# Editing an antibody against the NEAT domain of a Listeria hemin-binding protein

The target was the NEAT domain of hemin/hemoglobin-binding protein 1 from Listeria monocytogenes serovar 1/2a: LKDGTYSVDYTVIQGDSDSASMANDYFDKPATVTVNGGKSTVSLQVNHSKWITGLWVEGNAVSVTSKNASSDTRKVSFPVSTLSNPVNAKIKVDIDDDDLNYHHEYQIKLRFDEGSAKAL

The starting binder was an antibody Fv: VH: EVQLVQSGAEVKKPGESLKISCKGSGYTLTNEFIGWVRQMPGKGLEWMGYINLDDSETRYSEKFKVQVTISADKSISTAYLQWSSLKASDTAMYYCARRGGGLLTLRVLAVWGQGTLVTVSS VL: DIVMTQTPLSLSVTPGQPASISCRSSQSYTDTLGYLQLHWYLQKPGQSPQLLIYEVFNRFSGVPDRFSGSGSGTDFTLKISRVEAEDVGVYYCMQRVKGLRTFGQGTKVEIK

The predicted pose of the binder on its target:
């Protein structure tokens, strides 16, 4: 992609297959991608923000750029090395709520659909 | 992909014991909560209780607390519903149900077994 | 000891017309994350219950957009904008409170 800002569709897939990850539901679509000097920075929103206690892309914790407590969402920003191949990531989910005690880390990948890119 | 398969229909007499099963299968089962629901003939759904297969924690609805035993065998991903002495009033369809396979439905009964009909008559 | 009351208990609908089912809980409840734990199920004739709507508003995967949920506090509604023959069955609301679950008595929907 040429330098600019784009709306880009994506899917969160499993770390070891092309199938959608269980975590995909937490990621709002589309993402915003800014290309500057051949470097890509992704901004996207996650829902159920209180349950997501860690998010790392290519080994680095994402930057939190805003939070909305009433919708339980947050926006995050992170660089990516490529949009052409799935990007390695990890997500930590922690939930304690009555009969649910759920604590898991997932290896995931972010698969961007470059063909969906729309200049903003 | 995720299924709950229940044991077959049972015809029993009052006073007999019974243990019915609900086996989970499929990938991505990371929190195996199995709940039980009763439906008496021509009636609605009634929550009976659940077991967490990971730690065997159980919780019963008050109505069923002394009427049934919920148990599990984690090694085969199977939950059980058991009576020590059946009554005619135990005649019903029994469903097992579990949480959804996606993270948004972890607290929601999204996957249901096919049901086990239990008939108790002399 | 939660009581879930559905109205009506039976509903006969001309195909293509809307339907509306009310569910009232004896107790208002949100979970520790602020979500309303009120869900809707359909039991088609001879089948197991299937999830339609979770957490008041959200359609489960594969559920047509003619189904919608609304409500707050103790009062909740399921709407079908245009009833089709495949929508026949008994509809249940269910509330989860501190891990315990209570179903409404059900609403039978038939085509006339």
């Amino acid at each position: 992609l040429k330098d600019g800002t784009y709306s880009v569709d994506y899917t969160v897939i499993q770390g070891d297959s092309d199938s959608a990850s269980m975590a995909n539901d937490y990621f709002d679509k589309p993402a915003t991608v800014t290309v500057n000097g051949g470097k890509s920075t992704v901004s996207l929103q996650v829902n159920h923000s209180k349950w997501i206690t860690g998010l790392w892309v290519e080994g680095n914790a994402v930057s939190v750029t805003s939070k909305n407590a009433s919708s339980d969402t947050r926006k995050v920003s992170f660089p990516v090395s490529t949009l052409s191949n799935p990007v390695n990531a990890k997500i930590k989910v922690d939930i304690d709520d009555d009969d649910l005690n759920y604590h898991h880390e997932y290896q995931i990948k972010l698969r961007f659909d470059e063909g969906s890119a729309k200049a903003l | 992909e995720v299924q709950l398969v229940q044991s077959g229909a049972e015809v029993k007499k009052p006073g007999e014991s019974l243990k019915i099963s609900c086996k989970g299968s499929g990938y991505t089962l990371t929190n195996e909560f199995i709940g039980w629901v009763r439906q008496m003939p021509g009636k609605g759904l009634e929550w009976m209780g659940y077991i967490n297969l990971d730690d065997s924690e159980t919780r019963y609805s008050e109505k069923f607390k002394v009427q049934v035993t919920i148990s599990a065998d984690k090694s085969i991903s199977t939950a059980y519903l058991q009576w020590s002495s059946l009554k005619a009033s135990d005649t019903a369809m029994y469903y097992c149900a579990r949480r959804g396979g996606g993270l948004l439905t972890l607290r929601v009964l999204a996957v249901w077994g096919q049901g086990t009909l239990v008939t108790v008559s002399s | 000891d939660i009581v879930m009351t559905q109205t009506p208990l039976s509903l006969s609908v001309t195909p293509g017309q809307p339907a509306s089912i009310s569910c009232r809980s004896s107790q208002s409840y949100t979970d520790t994350l602020g979500y309303l734990q009120l869900h809707w199920y359909l039991q088609k004739p001879g089948q197991s219950p299937q999830l339609l709507i979770y957490e008041v508003f959200n359609r489960f995967s594969g559920v047509p957009d003619r189904f919608s949920g609304s409500g707050s506090g103790t009062d909740f509604t399921l709407k079908i904008s245009r009833v089709e023959a495949e929508d026949v069955g008994v509809y249940y609301c269910m509330q989860r409170v501190k891990g315990l679950r209570t179903f409404g008595q059900g609403t039978k929907v038939e085509i006339k």

Binder residues are marked HC (heavy chain) or LC (light chain) and numbered sequentially along each chain; unmarked residues belong to the target. Nothing was assayed, and all structures and effects on binding were computed predictions.

The site included the helical residues M22, D25, Y26, K50 and W51, a loop bearing N47 and H48, and a strand bearing D72. An acidic stretch ran from D96 to D99, flanked by I95, L100 and Y102. Each round edited the baseline, meaning the best design so far.

## The helical patches and the acidic stretch

Round 1 made the edit LC L33N, replacing a CDR-L1 leucine that lay against K50 and W51. Against the baseline, it was predicted to tie on binding and was not kept. The asparagine hydrogen-bonded to K50, W51 and the D96 backbone, but other LC bonds to D97 and D98 disappeared, perhaps cancelling the gain.

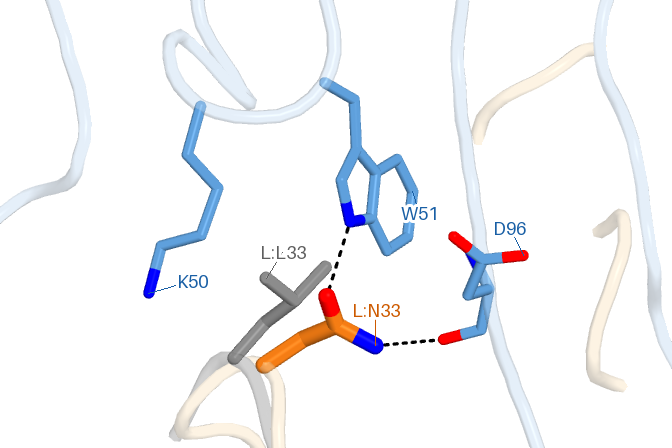
LC L33N beside K50, W51 and D96, with the old side chain gray, the new one orange and target residues blue. In every panel, a dashed line is a polar contact in that particular model; the description keeps to bonds found in a majority of the models.

Round 2 combined HC F33Y, HC L103F, HC L104Y and LC K98P. HC F33 had touched D99, and LC K98 had touched D98. In CDR-H3, HC L103 had nestled among M22, A23, Y26, Y102 and Y106, while HC L104 met D25, Y26 and H48. The set weakened predicted binding and was dropped. No reliable pose emerged, so contacts could not explain the loss.

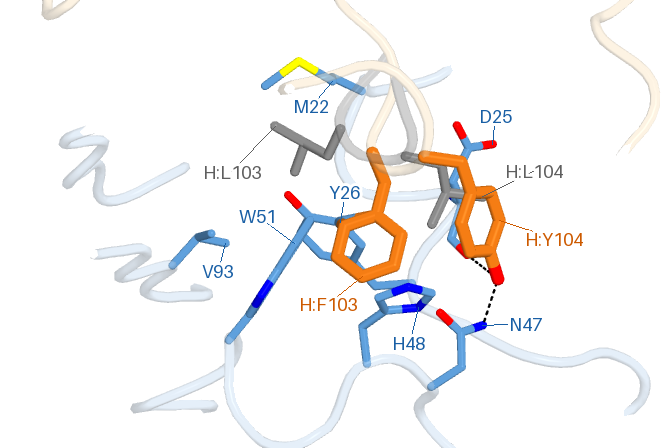
HC L103F and HC L104Y among M22, D25, Y26, N47, H48 and W51.

Round 3 combined HC L29F, HC L104K, LC L33N and LC R96K. HC L29 had no stable contact, HC L104 and LC L33 sat as described above, and LC R96 formed salt bridges with D97 and D99. Modelled binding was stronger than the baseline's, and all four edits were carried forward.

HC K104 lay against D25 and H48, where a positive charge plausibly suited the aspartate. LC K96 preserved the salt bridges, LC N33 repeated its earlier bonds, and HC F29 found no steady partner. HC R99 also gained a salt bridge to D99. This round alone could not assign the credit.

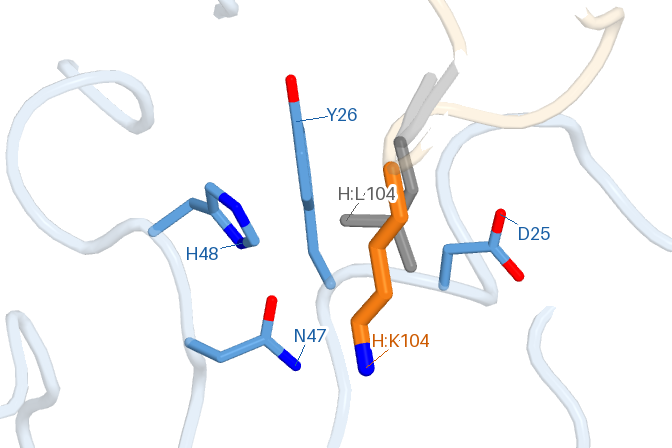
HC L104K beside D25, Y26, N47 and H48.

Round 4 tested HC L103G, removing a side chain that by then rested only on Y26. Against the baseline, it won slightly on predicted binding and was kept. The glycine's backbone hydrogen-bonded to Y26 and the M22 backbone, while HC L106 reached I95 and LC Q37 bonded to D97. Losing the side chain may have let the loop settle closer.

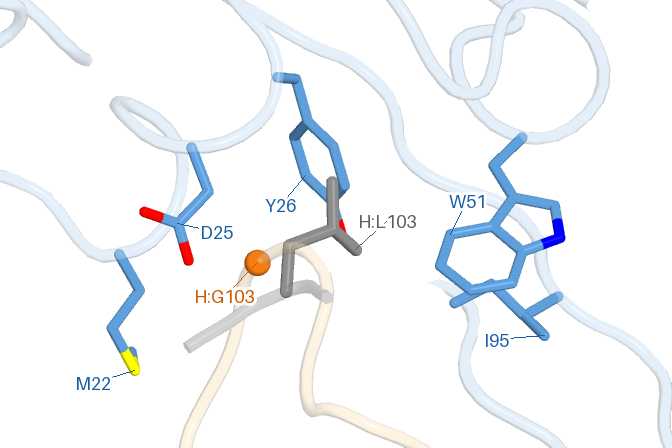
HC L103G with M22, D25, Y26, W51 and I95.

## The light-chain loops

Round 5 made the edit LC Y35H, where the tyrosine had touched H48 and D72 and hydrogen-bonded to the latter. The edit greatly improved predicted binding and entered the baseline. Histidine made the same contacts, and LC N33 lost its backbone bond to K50. The smaller ring may have fitted better, but the contacts did not explain so large a gain.

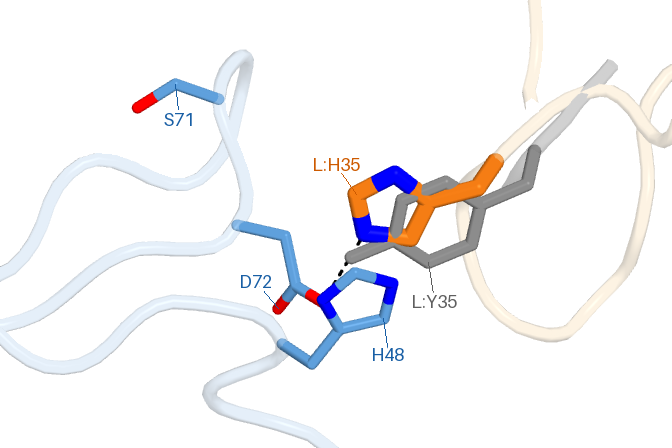
LC Y35H beside H48, S71 and D72.

Round 6 tried LC T32K at a threonine that only grazed K50. Computed binding was weaker than the baseline's, so threonine stayed. The lysine's backbone bonded to K50, but LC N33 lost its bond to D96 and LC H35 its packing against D72. A positive charge near K50 may have unsettled the loop.

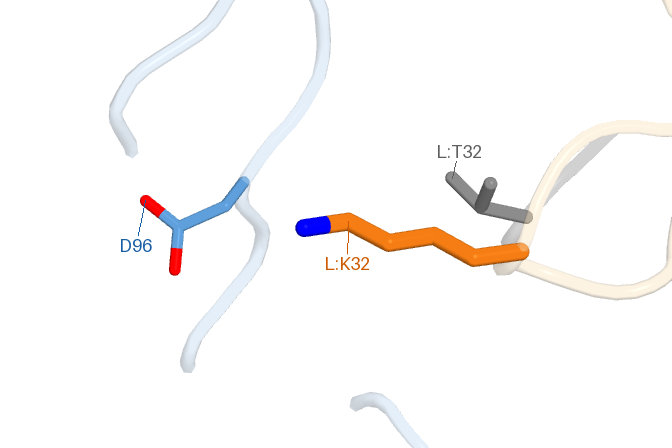
LC T32K shown with D96.

Round 7 tried LC K98R in CDR-L3, where the lysine made only glancing contact with D98. Against the baseline, it was expected to lose on binding and was discarded. The arginine bonded to D98 through its backbone but formed no salt bridge. LC H35 again lost its packing against D72, a possible cause.

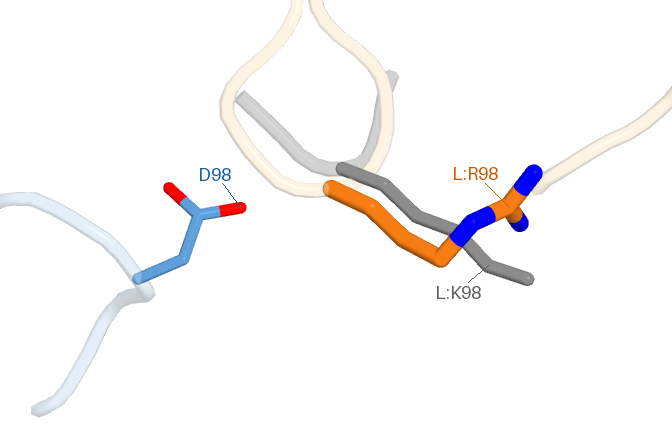
LC K98R beside D98.

## CDR-H3 and the surface around H48

Round 8 combined HC F29S, HC K104Y, LC N33L and LC H35Y. HC F29 had no stable partner, and HC K104 touched D25, N47 and H48. LC N33 bonded to W51 and D96, and LC H35 met H48 and D72. The set sharply weakened predicted binding and was rejected.

HC Y104 added contact with Y26 and hydrogen bonds to N47 and the D25 backbone, while HC S29 stayed unengaged. LC L33 lacked the asparagine's bonds to W51 and D96, and LC Y35 still bonded to D72 but no longer lay against it. Reversing round 5 probably contributed, although no edit was isolated.

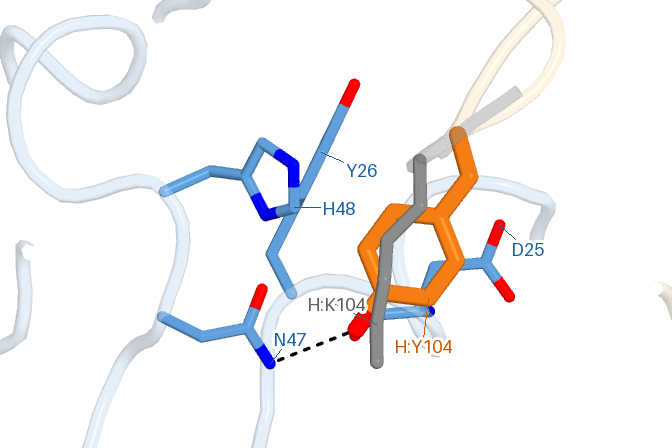
HC K104Y beside D25, Y26, N47 and H48.

Round 9 combined HC L106F, LC H35N, LC E55N and LC K96D. HC L106 had rested on I95 and Y102, and LC H35 on H48 and D72. LC E55 had bonded to H48, and LC K96 had paired with D97, D98 and D99. Modelled binding was weaker than that of the baseline, which stood.

The phenylalanine additionally reached W51 and L100, but the edited LC positions all disengaged, the pose shifted, and HC R99 released D99. An aspartate facing the acidic stretch was probably repelled, and the phenylalanine's own effect remained unknown.

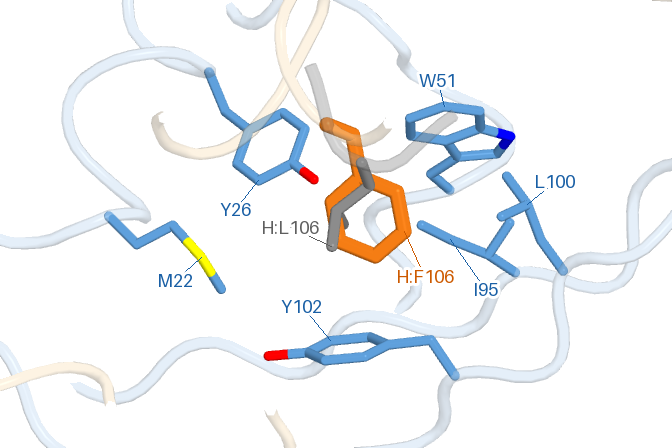
HC L106F among M22, Y26, W51, I95, L100 and Y102.

Round 10 tested HC G102V at a glycine that brushed M22 and D25. The edit weakened predicted binding and was not kept. Valine settled against M22, but LC H35 lost its packing against D72. A branched side chain may have restricted the loop enough to disturb the fit elsewhere.

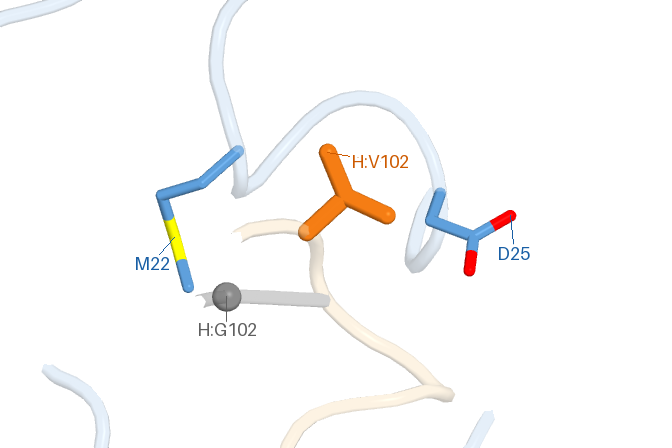
HC G102V beside M22 and D25.

Round 11 made the reversion HC K104L, replacing the lysine that lay along D25, N47 and H48. Against the baseline, it lost on predicted binding, and lysine stayed. Leucine exchanged N47 for Y26, while HC R107 lost its salt bridge to D97 and HC L106 left I95. This isolated one edit from round 3 and suggested that the polar patch suited a flexible, positive side chain.

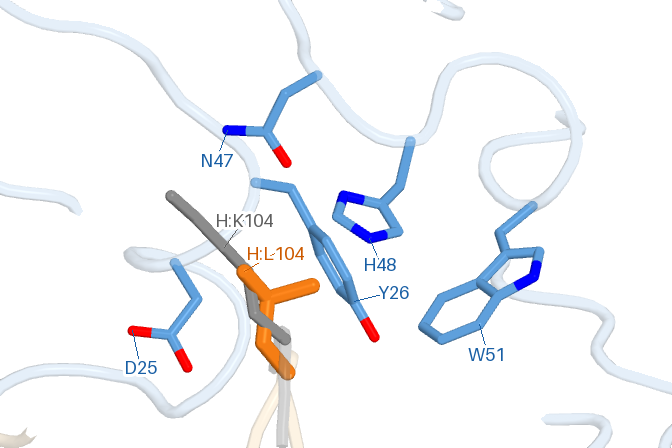
HC K104L with D25, Y26, N47, H48 and W51.

Round 12 tried HC G103Y, where the glycine's backbone bonded to Y26. Computed binding was far weaker than the baseline's, and the edit was dropped. There was no dependable pose to inspect. Crowding was a reasonable inference, since glycine had edged out leucine and the set containing phenylalanine here had also lacked a reliable pose.

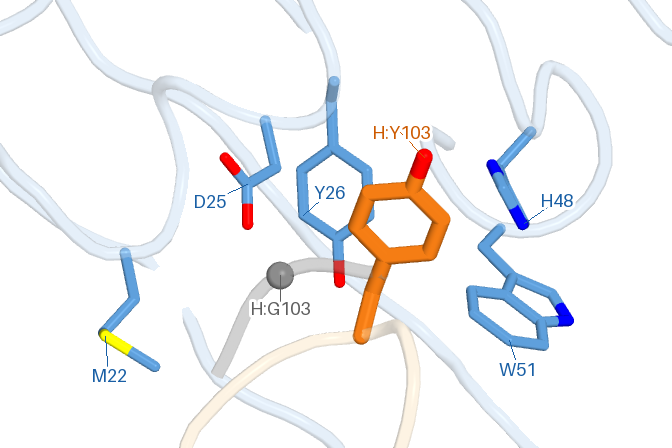
HC G103Y with M22, D25, Y26, H48 and W51.

Round 13 tested LC E55H, replacing the CDR-L2 glutamate that hydrogen-bonded to H48. Against the baseline, it was predicted to lose on binding and was set aside. Histidine found no stable partner, and LC H35 lost hold of D72. The carboxylate had probably helped position the light chain by accepting a hydrogen bond from H48.

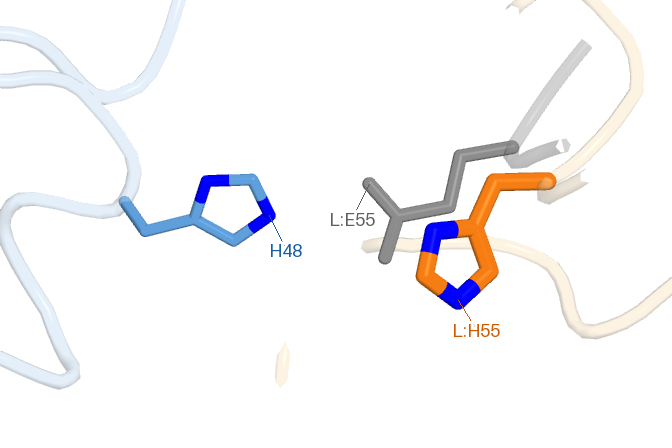
LC E55H beside H48.

## The CDR-H3 arginines and neighbouring loops

Round 14 combined HC Y27P, HC R99G, HC R107L and LC E55H. HC Y27 had skimmed Q14, and LC E55 had bonded to H48. HC R99 had paired with D99 and touched L100, while HC R107 had paired with D97 and touched W51. The set weakened predicted binding and was discarded.

HC P27 met S19 and HC L107 lay against D97 and L100, but HC G99 and LC H55 made no lasting contact. Losing the salt bridges plausibly hurt, although LC E55H had been unfavorable alone.

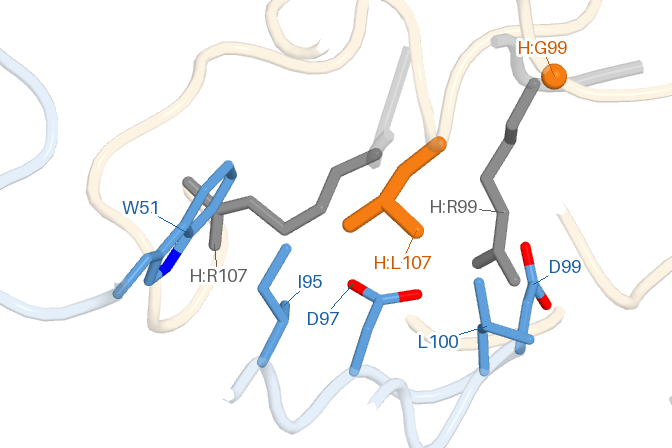
HC R107L and HC R99G with W51, I95, D97, D99 and L100.

Round 15 combined HC R99I, HC G102Y, HC G103Y and LC G34W. The arginine had held D99 and L100, and HC G103 had bonded to Y26. HC G102 had lightly touched M22 and D25, as LC G34 had K50. Modelled binding was far weaker than that of the baseline, which was retained. No trustworthy pose emerged. Large rings in place of glycines may have crowded the interface, and HC G103Y alone had produced a similar result.

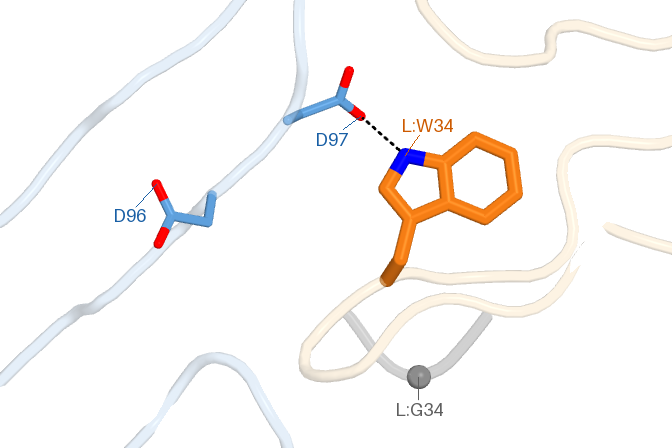
LC G34W near D96 and D97, with the old binder laid onto the new pose.

## The interface as a whole

The best design was the baseline established in round 5: VH: EVQLVQSGAEVKKPGESLKISCKGSGYTFTNEFIGWVRQMPGKGLEWMGYINLDDSETRYSEKFKVQVTISADKSISTAYLQWSSLKASDTAMYYCARRGGGGKTLRVLAVWGQGTLVTVSS VL: DIVMTQTPLSLSVTPGQPASISCRSSQSYTDTNGHLQLHWYLQKPGQSPQLLIYEVFNRFSGVPDRFSGSGSGTDFTLKISRVEAEDVGVYYCMQKVKGLRTFGQGTKVEIK

It carried HC L29F, HC L103G, HC L104K, LC L33N, LC Y35H and LC R96K. Its predicted binding was far better than the starting design's, with moderate confidence in the modelled interface.

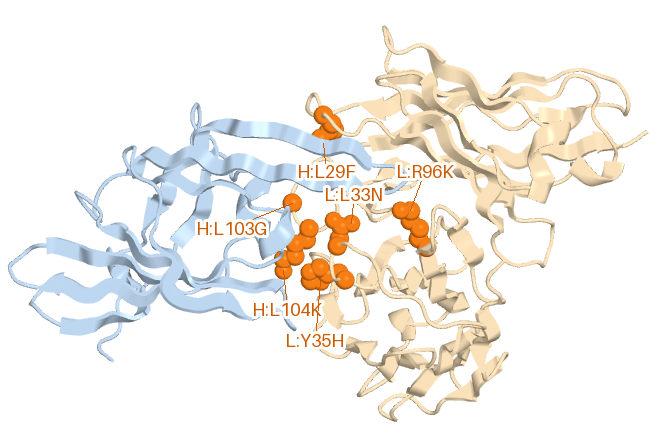
The whole final complex, with the target pale blue, the binder pale orange and side chains that differ from the start as orange spheres.

The predictions favored a binder that met D97, D98 and D99 with positive side chains, at HC R99, HC R107, LC K96 and LC R101, although none of these was tested alone. Nearby, HC L106 supplied hydrophobic contact with I95 and Y102, and the aromatic HC F33 and HC Y50 lay against D99. Single edits gave firmer support for histidine at LC 35 against H48 and D72, glutamate at LC 55 bonding to H48, lysine at HC 104 beside D25, and glycines at HC 102 and HC 103 near M22 and Y26.

The predictions disfavored added bulk at those glycines, lysine at LC 32, arginine at LC 98, and sets that removed or reversed positive charge facing the acidic stretch. Designs that gained contacts elsewhere while loosening the fit of LC 35 against D72 were consistently predicted to bind less well.